A phenylalanine in one of the target's helices lay at the meeting point of two helices of the starting minibinder, within a site that mixed aromatic, aliphatic and charged side chains. The target was an HD/PDEase domain-containing protein from Bacillota, or possibly one domain of it. All complexes were modelled, and every effect on binding was computed from them rather than measured.

Target sequence: MLPTREEALKLIRDGLLFNPGPWGKHCLTAAHCAEKIASACGDMDVEKAYILGLLHDIGRKFGVRHLGHVYDGYVYMKSLGYDEVAKICLTHSFNNHTIDEYIGKFDVIDEELTIIKTELAKTIYDEYDRLIQLCDCLAGAEGVLDIENRMNDVKKRYGFYPQDKWNSNMNLKQYFEGKMNKDIYLICEKDTFAPGDL

Starting design: MLFEIYYKKIIDYLEENKEEIEKNPNTVAGKVARLLILFMAKSSKEESKELIKEVFKKIPNEKLYKLLKSFIDSLEELK

The predicted pose of the binder on its target:
């Protein structure tokens, strides 16, 4: 079950009341990219792609957590009956099905970590998981970013970026560009798009 | 037993963070909401309502109260 676009936007606005920050506009940019890429591919549900991109970081509502935002989003969306969104909240940070590639603090308790590992091991990635992983890597708070510049900014901030995760993001870009037969930055309107106000 | 554990976690957090409640009620609301979701996932509907009721008696700040009320209402509306 998925929320409507209007309901999803309300969830983001309500989340920003709890935790104001650039994550809301990042989510709008990710939704924009997901929508544009899905439309150009032609084999995905465009509205679903938008909603999944928009809500992938909804766990940020509950405070400043690194790995913990994955868990918080998962549990929150499960509690609302939005299982497909909960899956994306879980999977968007783990290109290679492993928490070992997470960039940031493991700021979860053992019970939470066990749930993340267990649920991640059960899941099978589909096109939407891959799409949102890519869109998360394209999305800034002020618009669409160059994928390598974005990954370099993360590497600079944390002093590290796992090579397998870097390679996976580049492979996702190449994969979707191949499906669209078009440049991803043109499709996502990198030169003109800016997220609106929430 | 689970009720008393979560009640104590929430109340201790509120008591230990009185300054933060006044400065950043939004952040405090997020922490309390997360603990409420975790309890609700492990507990009956009746115990969840009772914990919410008891916690709300102790909320000292109007903005915090409104944020948590809105959050709880959204969970009930969608379920």
């Amino acid at each position: 079950m998925l929320p409507t676009r209007e309901e999803a936007l309300k969830l983001i606005r309500d989340g920003l009341l709890f935790n104001p920050g650039p994550w809301g506009k990042h989510c709008l940019t990710a939704a924009h990219c997901a929508e544009k890429i899905a439309s150009a591919c032609g084999d995905m549900d465009v509205e679903k792609a938008y909603i999944l991109g928009l809500l992938h970081d909804i766990g940020r509502k509950f405070g400043v957590r690194h790995l913990g935002h994955v868990y918080d989003g998962y549990v929150y969306m499960k509690s609302l009956g939005y299982d497909e969104v909960a899956k994306i909240c879980l999977t968007h940070s783990f290109n290679n099905h492993t928490i070992d590639e997470y960039i940031g603090k493991f700021d979860v308790i053992d019970e939470e970590l066990t749930i993340i590992k267990t649920e991640l091991a059960k899941t099978i990635y589909d096109e939407y998981d891959r799409l949102i992983q890519l869109c998360d890597c394209l999305a800034g708070a002020e618009g669409v970013l160059d994928i390598e510049n974005r990954m370099n900014d993360v590497k600079k901030r944390y002093g590290f970026y796992p090579q397998d995760k870097w390679n996976s993001n580049m492979n996702l870009k190449q994969y979707f560009e191949g499906k669209m037969n078009k440049d991803i930055y043109l499709i996502c309107e990198k030169d003109t798009f800016a997220p609106g106000d929430l | 037993m689970l009720f008393e554990i979560y009640y104590k976690k929430i109340i201790d957090y509120l008591e230990e963070n009185k300054e933060e409640i006044e400065k950043n009620p939004n952040t405090v609301a997020g922490k309390v909401a997360r603990l409420l979701i975790l309890f609700m996932a492990k507990s009956s509907k009746e115990e969840s309502k009772e914990l919410i009721k008891e916690v709300f008696k102790k909320i000292p700040n109007e903005k915090l109260y409104k944020l948590l009320k809105s959050f709880i209402d959204s969970l009930e509306e969608l379920k």

That phenylalanine was F18. The binder faced it and the rest of the site with its second and fourth helices. Each variant was compared with the best design so far, the incumbent.

## A29Q

Predicted binding, given A29Q, dropped sharply. The alanine, in the binder's second helix, had packed against target F18, whereas the glutamine variant could not be placed with confidence. A longer, polar side chain probably did not fit so close to the ring.

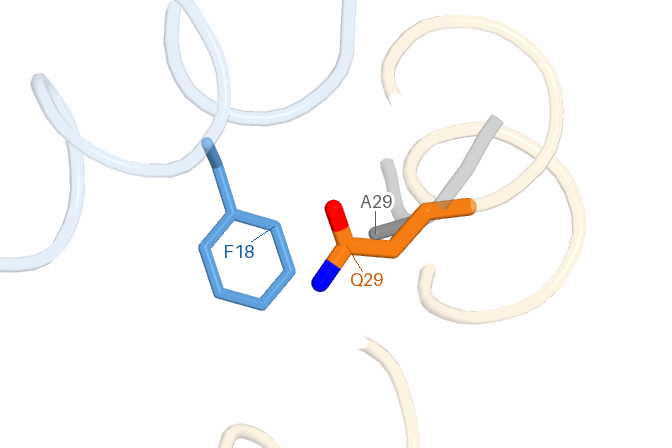
A29Q beside target F18, with the old side chain in gray, the new one in orange and the target in blue. In every panel, a dashed line is a polar contact in that particular model; only those that persist from model to model count as bonds in the text.

## L75K

When L75K was introduced, binding was predicted to weaken. The leucine, in the binder's fourth helix, had rested on target L80, and with lysine no reliable pose emerged. A charged group was presumably a poor partner for that nonpolar surface.

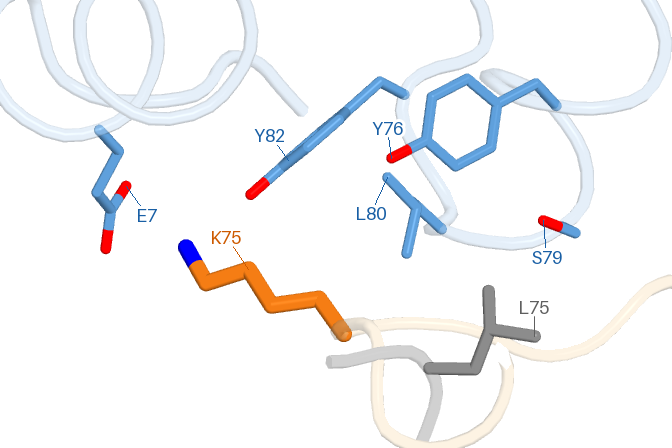
L75K, laid onto the earlier design's pose, with target E7, Y76, S79, L80 and Y82.

## K42H

Against the incumbent, K42H roughly tied on predicted affinity. Binder K42, in the second helix, had formed a salt bridge with target E111; histidine only grazed target Y71, E111 and I115. The bridge from binder R34 to target D72 also disappeared, so neither pairing seemed essential. Lysine was retained.

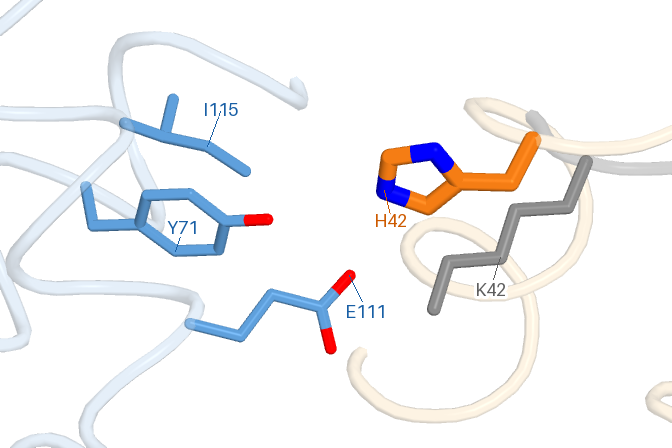
K42H with target Y71, E111 and I115.

## L75W

Computed binding stayed about level with L75W. Tryptophan kept the packing on target L80 and added hydrogen bonds to target S79, including its backbone, while binder S74 gained one to target K10. These additions brought no clear benefit, and leucine stayed.

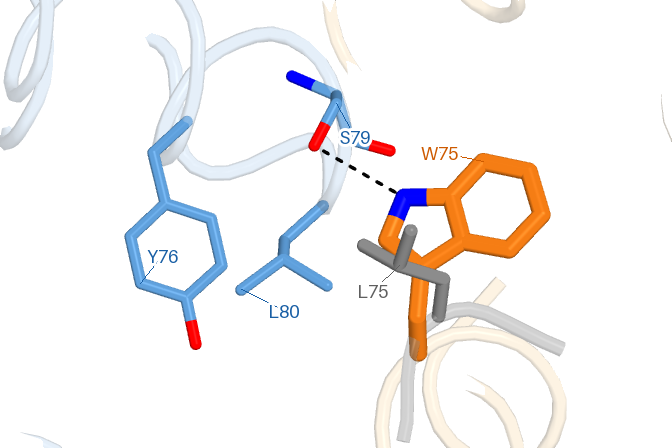
L75W with target Y76, S79 and L80.

## R34D

With R34D introduced, binding was expected to weaken greatly. The arginine, in the binder's second helix, had packed on target F62 and D72 and formed salt bridges with D72 and E112, despite the like charge of target R65 nearby. The aspartate variant had no dependable pose. Shortening the side chain and reversing its charge probably exchanged packing and attraction for repulsion.

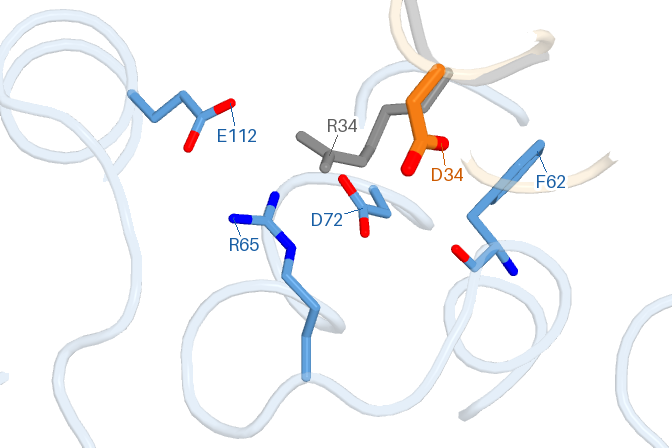
R34D, laid onto the earlier design's pose, with target F62, R65, D72 and E112.

## A33Y

The A33Y variant lost heavily to the incumbent on predicted affinity. Binder A33, a helical turn beyond A29, had lain against target F62, and tyrosine left the binding mode uncertain. The second helix apparently approached the target too closely here to admit another ring.

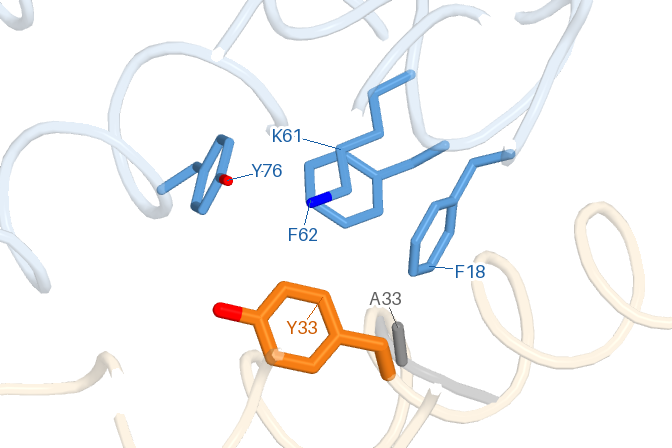
A33Y with target F18, K61, F62 and Y76.

## F71E

Modelled binding fell steeply with F71E. From the binder's fourth helix, the phenylalanine had packed among target F18, K61, F62 and Y76. No trustworthy complex was obtained with glutamate, which would have removed a broad nonpolar face and put a carboxylate in largely aromatic surroundings.

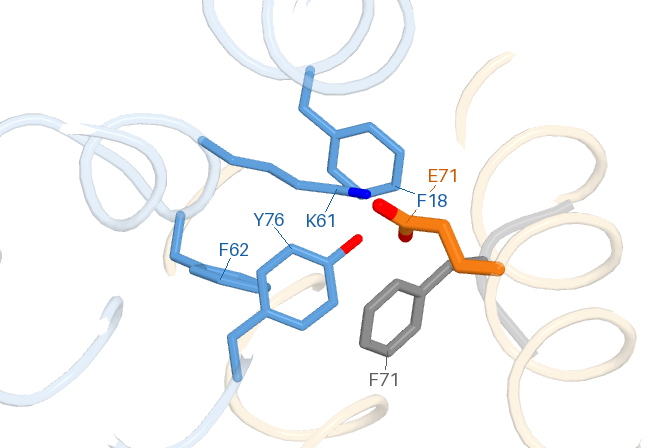
F71E, laid onto the earlier design's pose, with target F18, K61, F62 and Y76.

## S74A

Introducing S74A was predicted to weaken binding. The serine, in the binder's fourth helix, had only brushed target L80, yet the alanine variant lacked a confident placement. So faint a contact did not explain the loss.

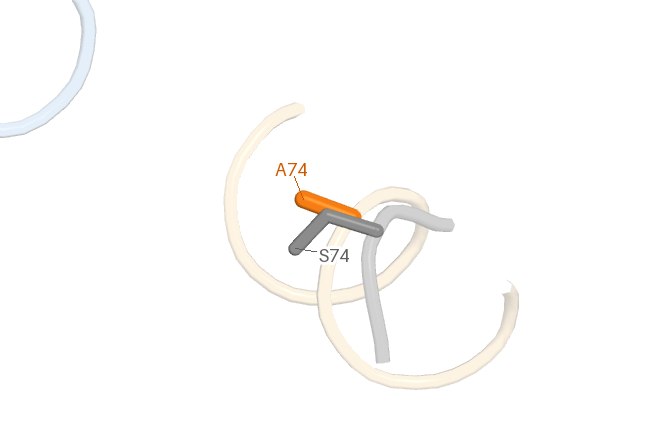
S74A, laid onto the earlier design's pose, with no target residue close enough to be drawn.

## L75Y

Against the incumbent, L75Y won on predicted affinity and took its place. Where leucine had packed on target L80, tyrosine packed on Y76, S79 and L80 and hydrogen-bonded to S79, including its backbone. Binder S74 also gained a hydrogen bond to target K10. Tryptophan had made similar bonds without benefit, so the advantage may have lain in how the smaller ring fitted.

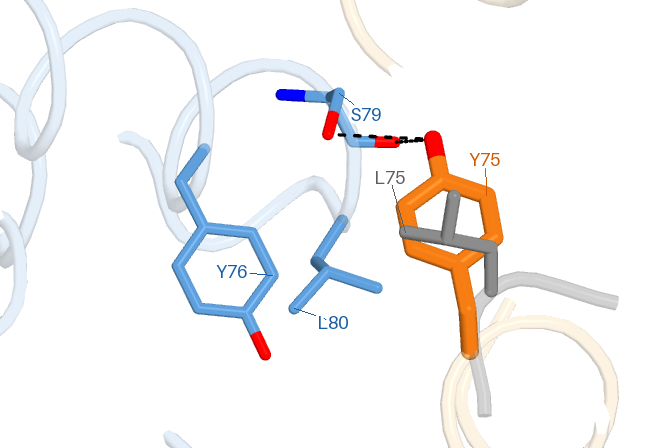
L75Y with target Y76, S79 and L80.

## K79R

Predicted binding, given K79R, hardly moved. In the incumbent, this terminal lysine of the binder only skimmed target S79 and L80. Arginine skimmed L80 alone, and binder Y75 lost its packing on S79. Exchanging positive side chains at the rim seemed to matter little, and lysine remained.

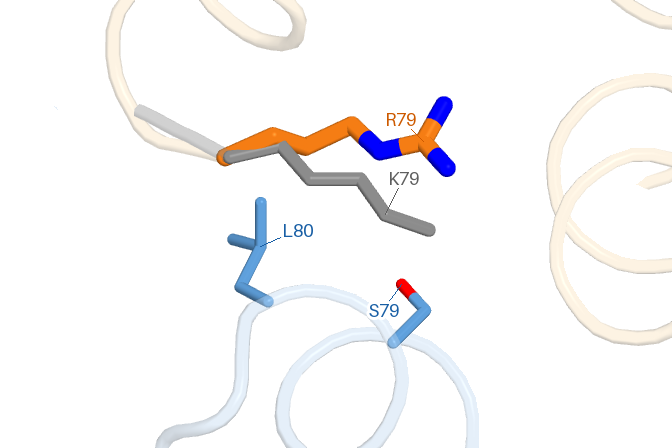
K79R with target S79 and L80.

## S70N

When S70N was introduced, binding was predicted to improve, and the variant became the incumbent. Neither serine nor asparagine at this position in the binder's fourth helix made a steady contact with the target, leaving the gain unexplained.

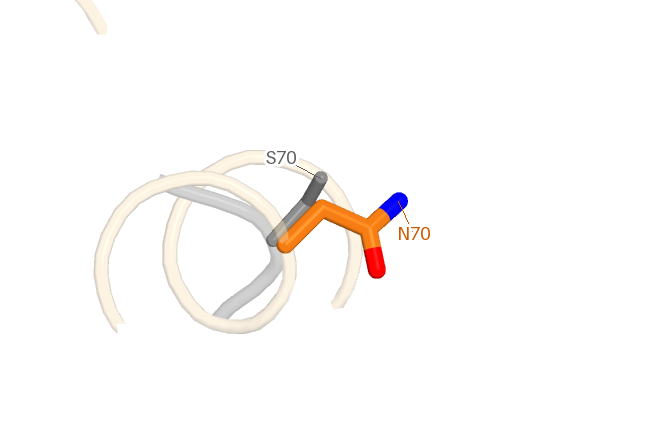
S70N, with no target residue close enough to be drawn.

## S74E

The S74E variant lost to the incumbent on predicted affinity by a wide margin. Binder S74 had been hydrogen-bonded to target K10. Glutamate instead formed a salt bridge with target K61, but also pressed against target D14. Repulsion between the carboxylates, together with the lost hydrogen bond, probably outweighed the new bridge.

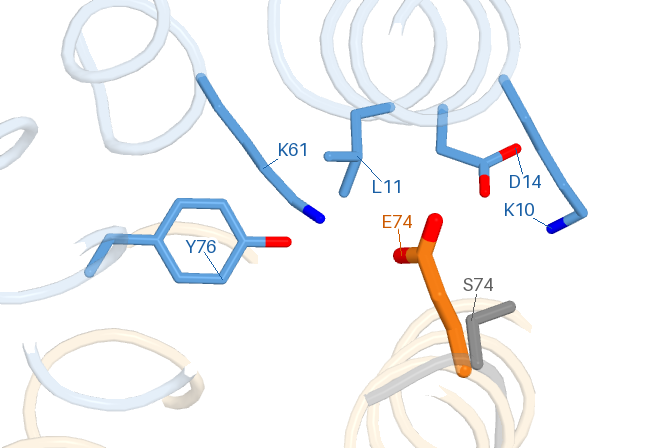
S74E with target K10, L11, D14, K61 and Y76.

## L78F

Computed binding dropped markedly with L78F. The leucine, at the end of the binder's fourth helix, had packed on target E7, L11 and L80. Phenylalanine kept those partners and added K10, while binder N26 gained a hydrogen bond to the backbone of target F18. The contacts did not account for the decline, though the rigid ring may have fitted less well.

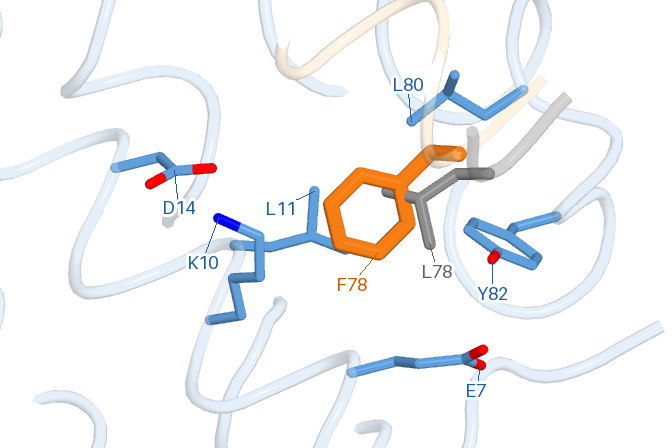
L78F with target E7, K10, L11, D14, L80 and Y82.

## L78K

With L78K introduced, binding was expected to become much weaker. Lysine still packed on target L11 and L80 but no longer on E7, and binder Y75 lost its hydrogen bond to the backbone of target S79. Taken with the phenylalanine result, this suggested that the spot suited leucine's compact shape as well as its nonpolar character.

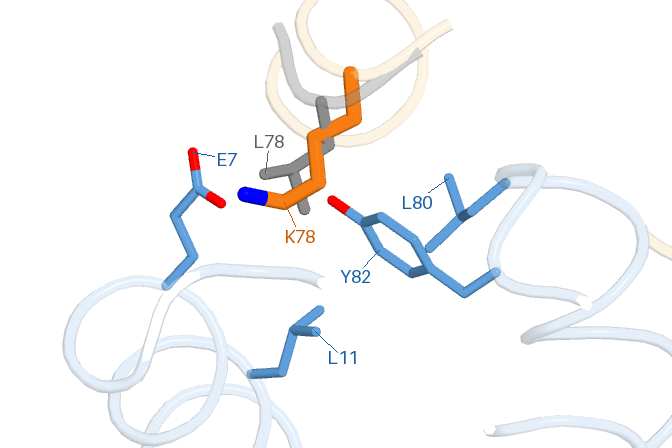
L78K with target E7, L11, L80 and Y82.

## Y75L

Against the incumbent, the reversion Y75L lost on predicted affinity. Leucine packed on target Y76 and L80 but gave up tyrosine's contacts with S79. Binder F71 regained packing on target F62, yet binder S74 lost its bond to target K10, and binder L78 its packing on target E7 and L11. Tyrosine thus appeared to help seat its neighbours too.

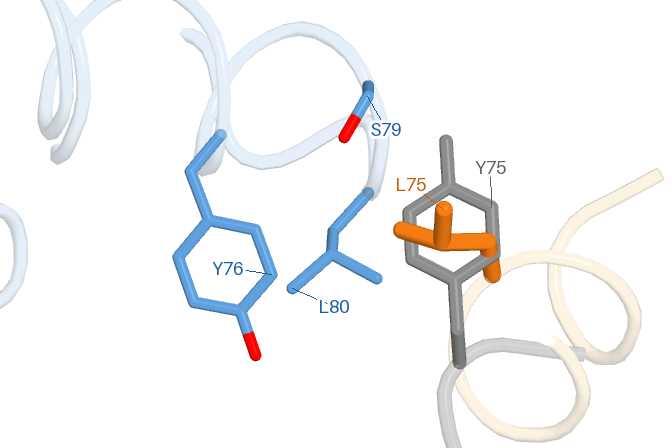
Y75L with target Y76, S79 and L80.

## L38D

Modelled binding, given L38D, fell sharply. The leucine, in the binder's second helix, had packed on target Y71, which aspartate scarcely reached. A hydrogen bond gained between binder N26 and the backbone of target F18 evidently did not offset putting a short, charged side chain beside a nonpolar surface.

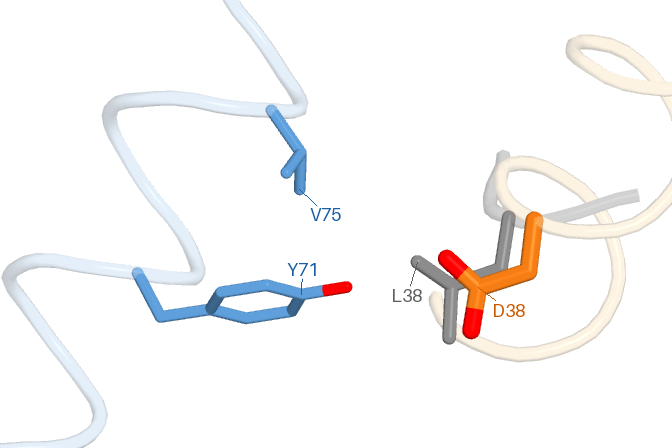
L38D with target Y71 and V75.

## I37V

Introducing I37V was predicted to improve binding, and the replacement was kept. In the incumbent, this isoleucine of the binder's second helix had packed on target F62 and Y76; valine retained both and also met target V75. Binder L38 gained packing on V75 as well, and binder K79 a hydrogen bond to the backbone of target S79. Removing one methyl group may have let the helix settle more snugly.

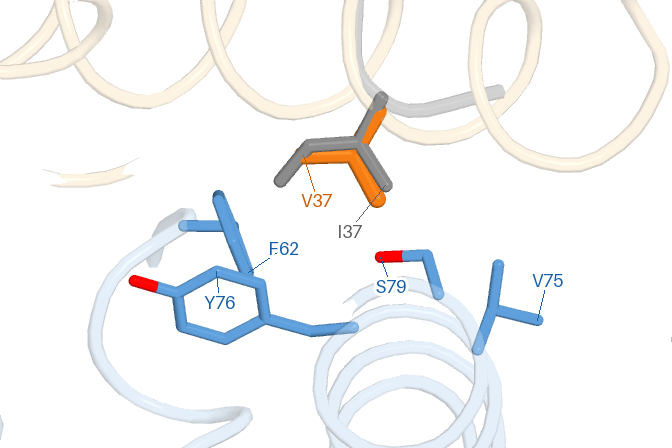
I37V with target F62, V75, Y76 and S79.

## The resulting design and the site's preferences

The best design overall carried I37V/S70N/L75Y. Its interface was modelled with confidence, and its predicted binding far exceeded that of the start.

Final design: MLFEIYYKKIIDYLEENKEEIEKNPNTVAGKVARLLVLFMAKSSKEESKELIKEVFKKIPNEKLYKLLKNFIDSYEELK

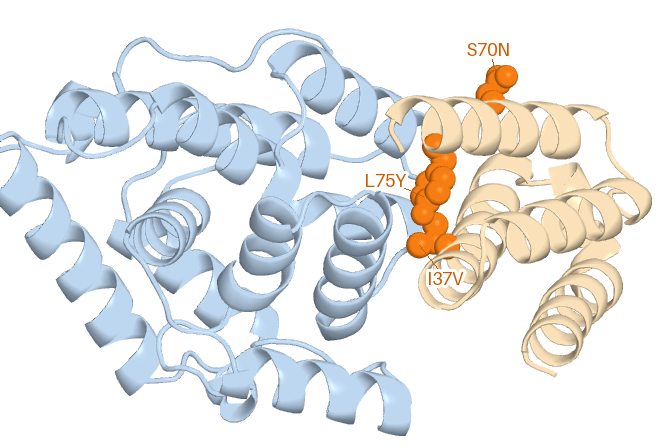
The whole final complex, with the target in pale blue, the binder in pale orange and the side chains that differ from the start as orange spheres.

The predictions favored a close, largely nonpolar fit over target F18, F62, Y71, V75 and Y76. On the binder's second helix this meant alanine at 29 and 33, valine at 37 and leucine at 38, with arginine at 34 reaching target D72 and E112. On the fourth helix it meant phenylalanine at 71 among the target's rings, serine at 74 near target K10, tyrosine at 75 against target Y76, S79 and L80, and leucine at 78 on target L11 and L80. Asparagine at 70 was preferred without an evident contact. Binder N26 and L67 also met target F18 but were never varied, while positions 42 and 79 each tolerated the replacement tried.

The predictions disfavored larger side chains at binder positions 29 and 33, acidic ones at 34, 38, 71 and 74, alanine at 74, lysine at 75 or 78, and phenylalanine at 78. On this surface, additional contacts were no guarantee of better predicted binding, and the size and charge of each side chain appeared to count for more.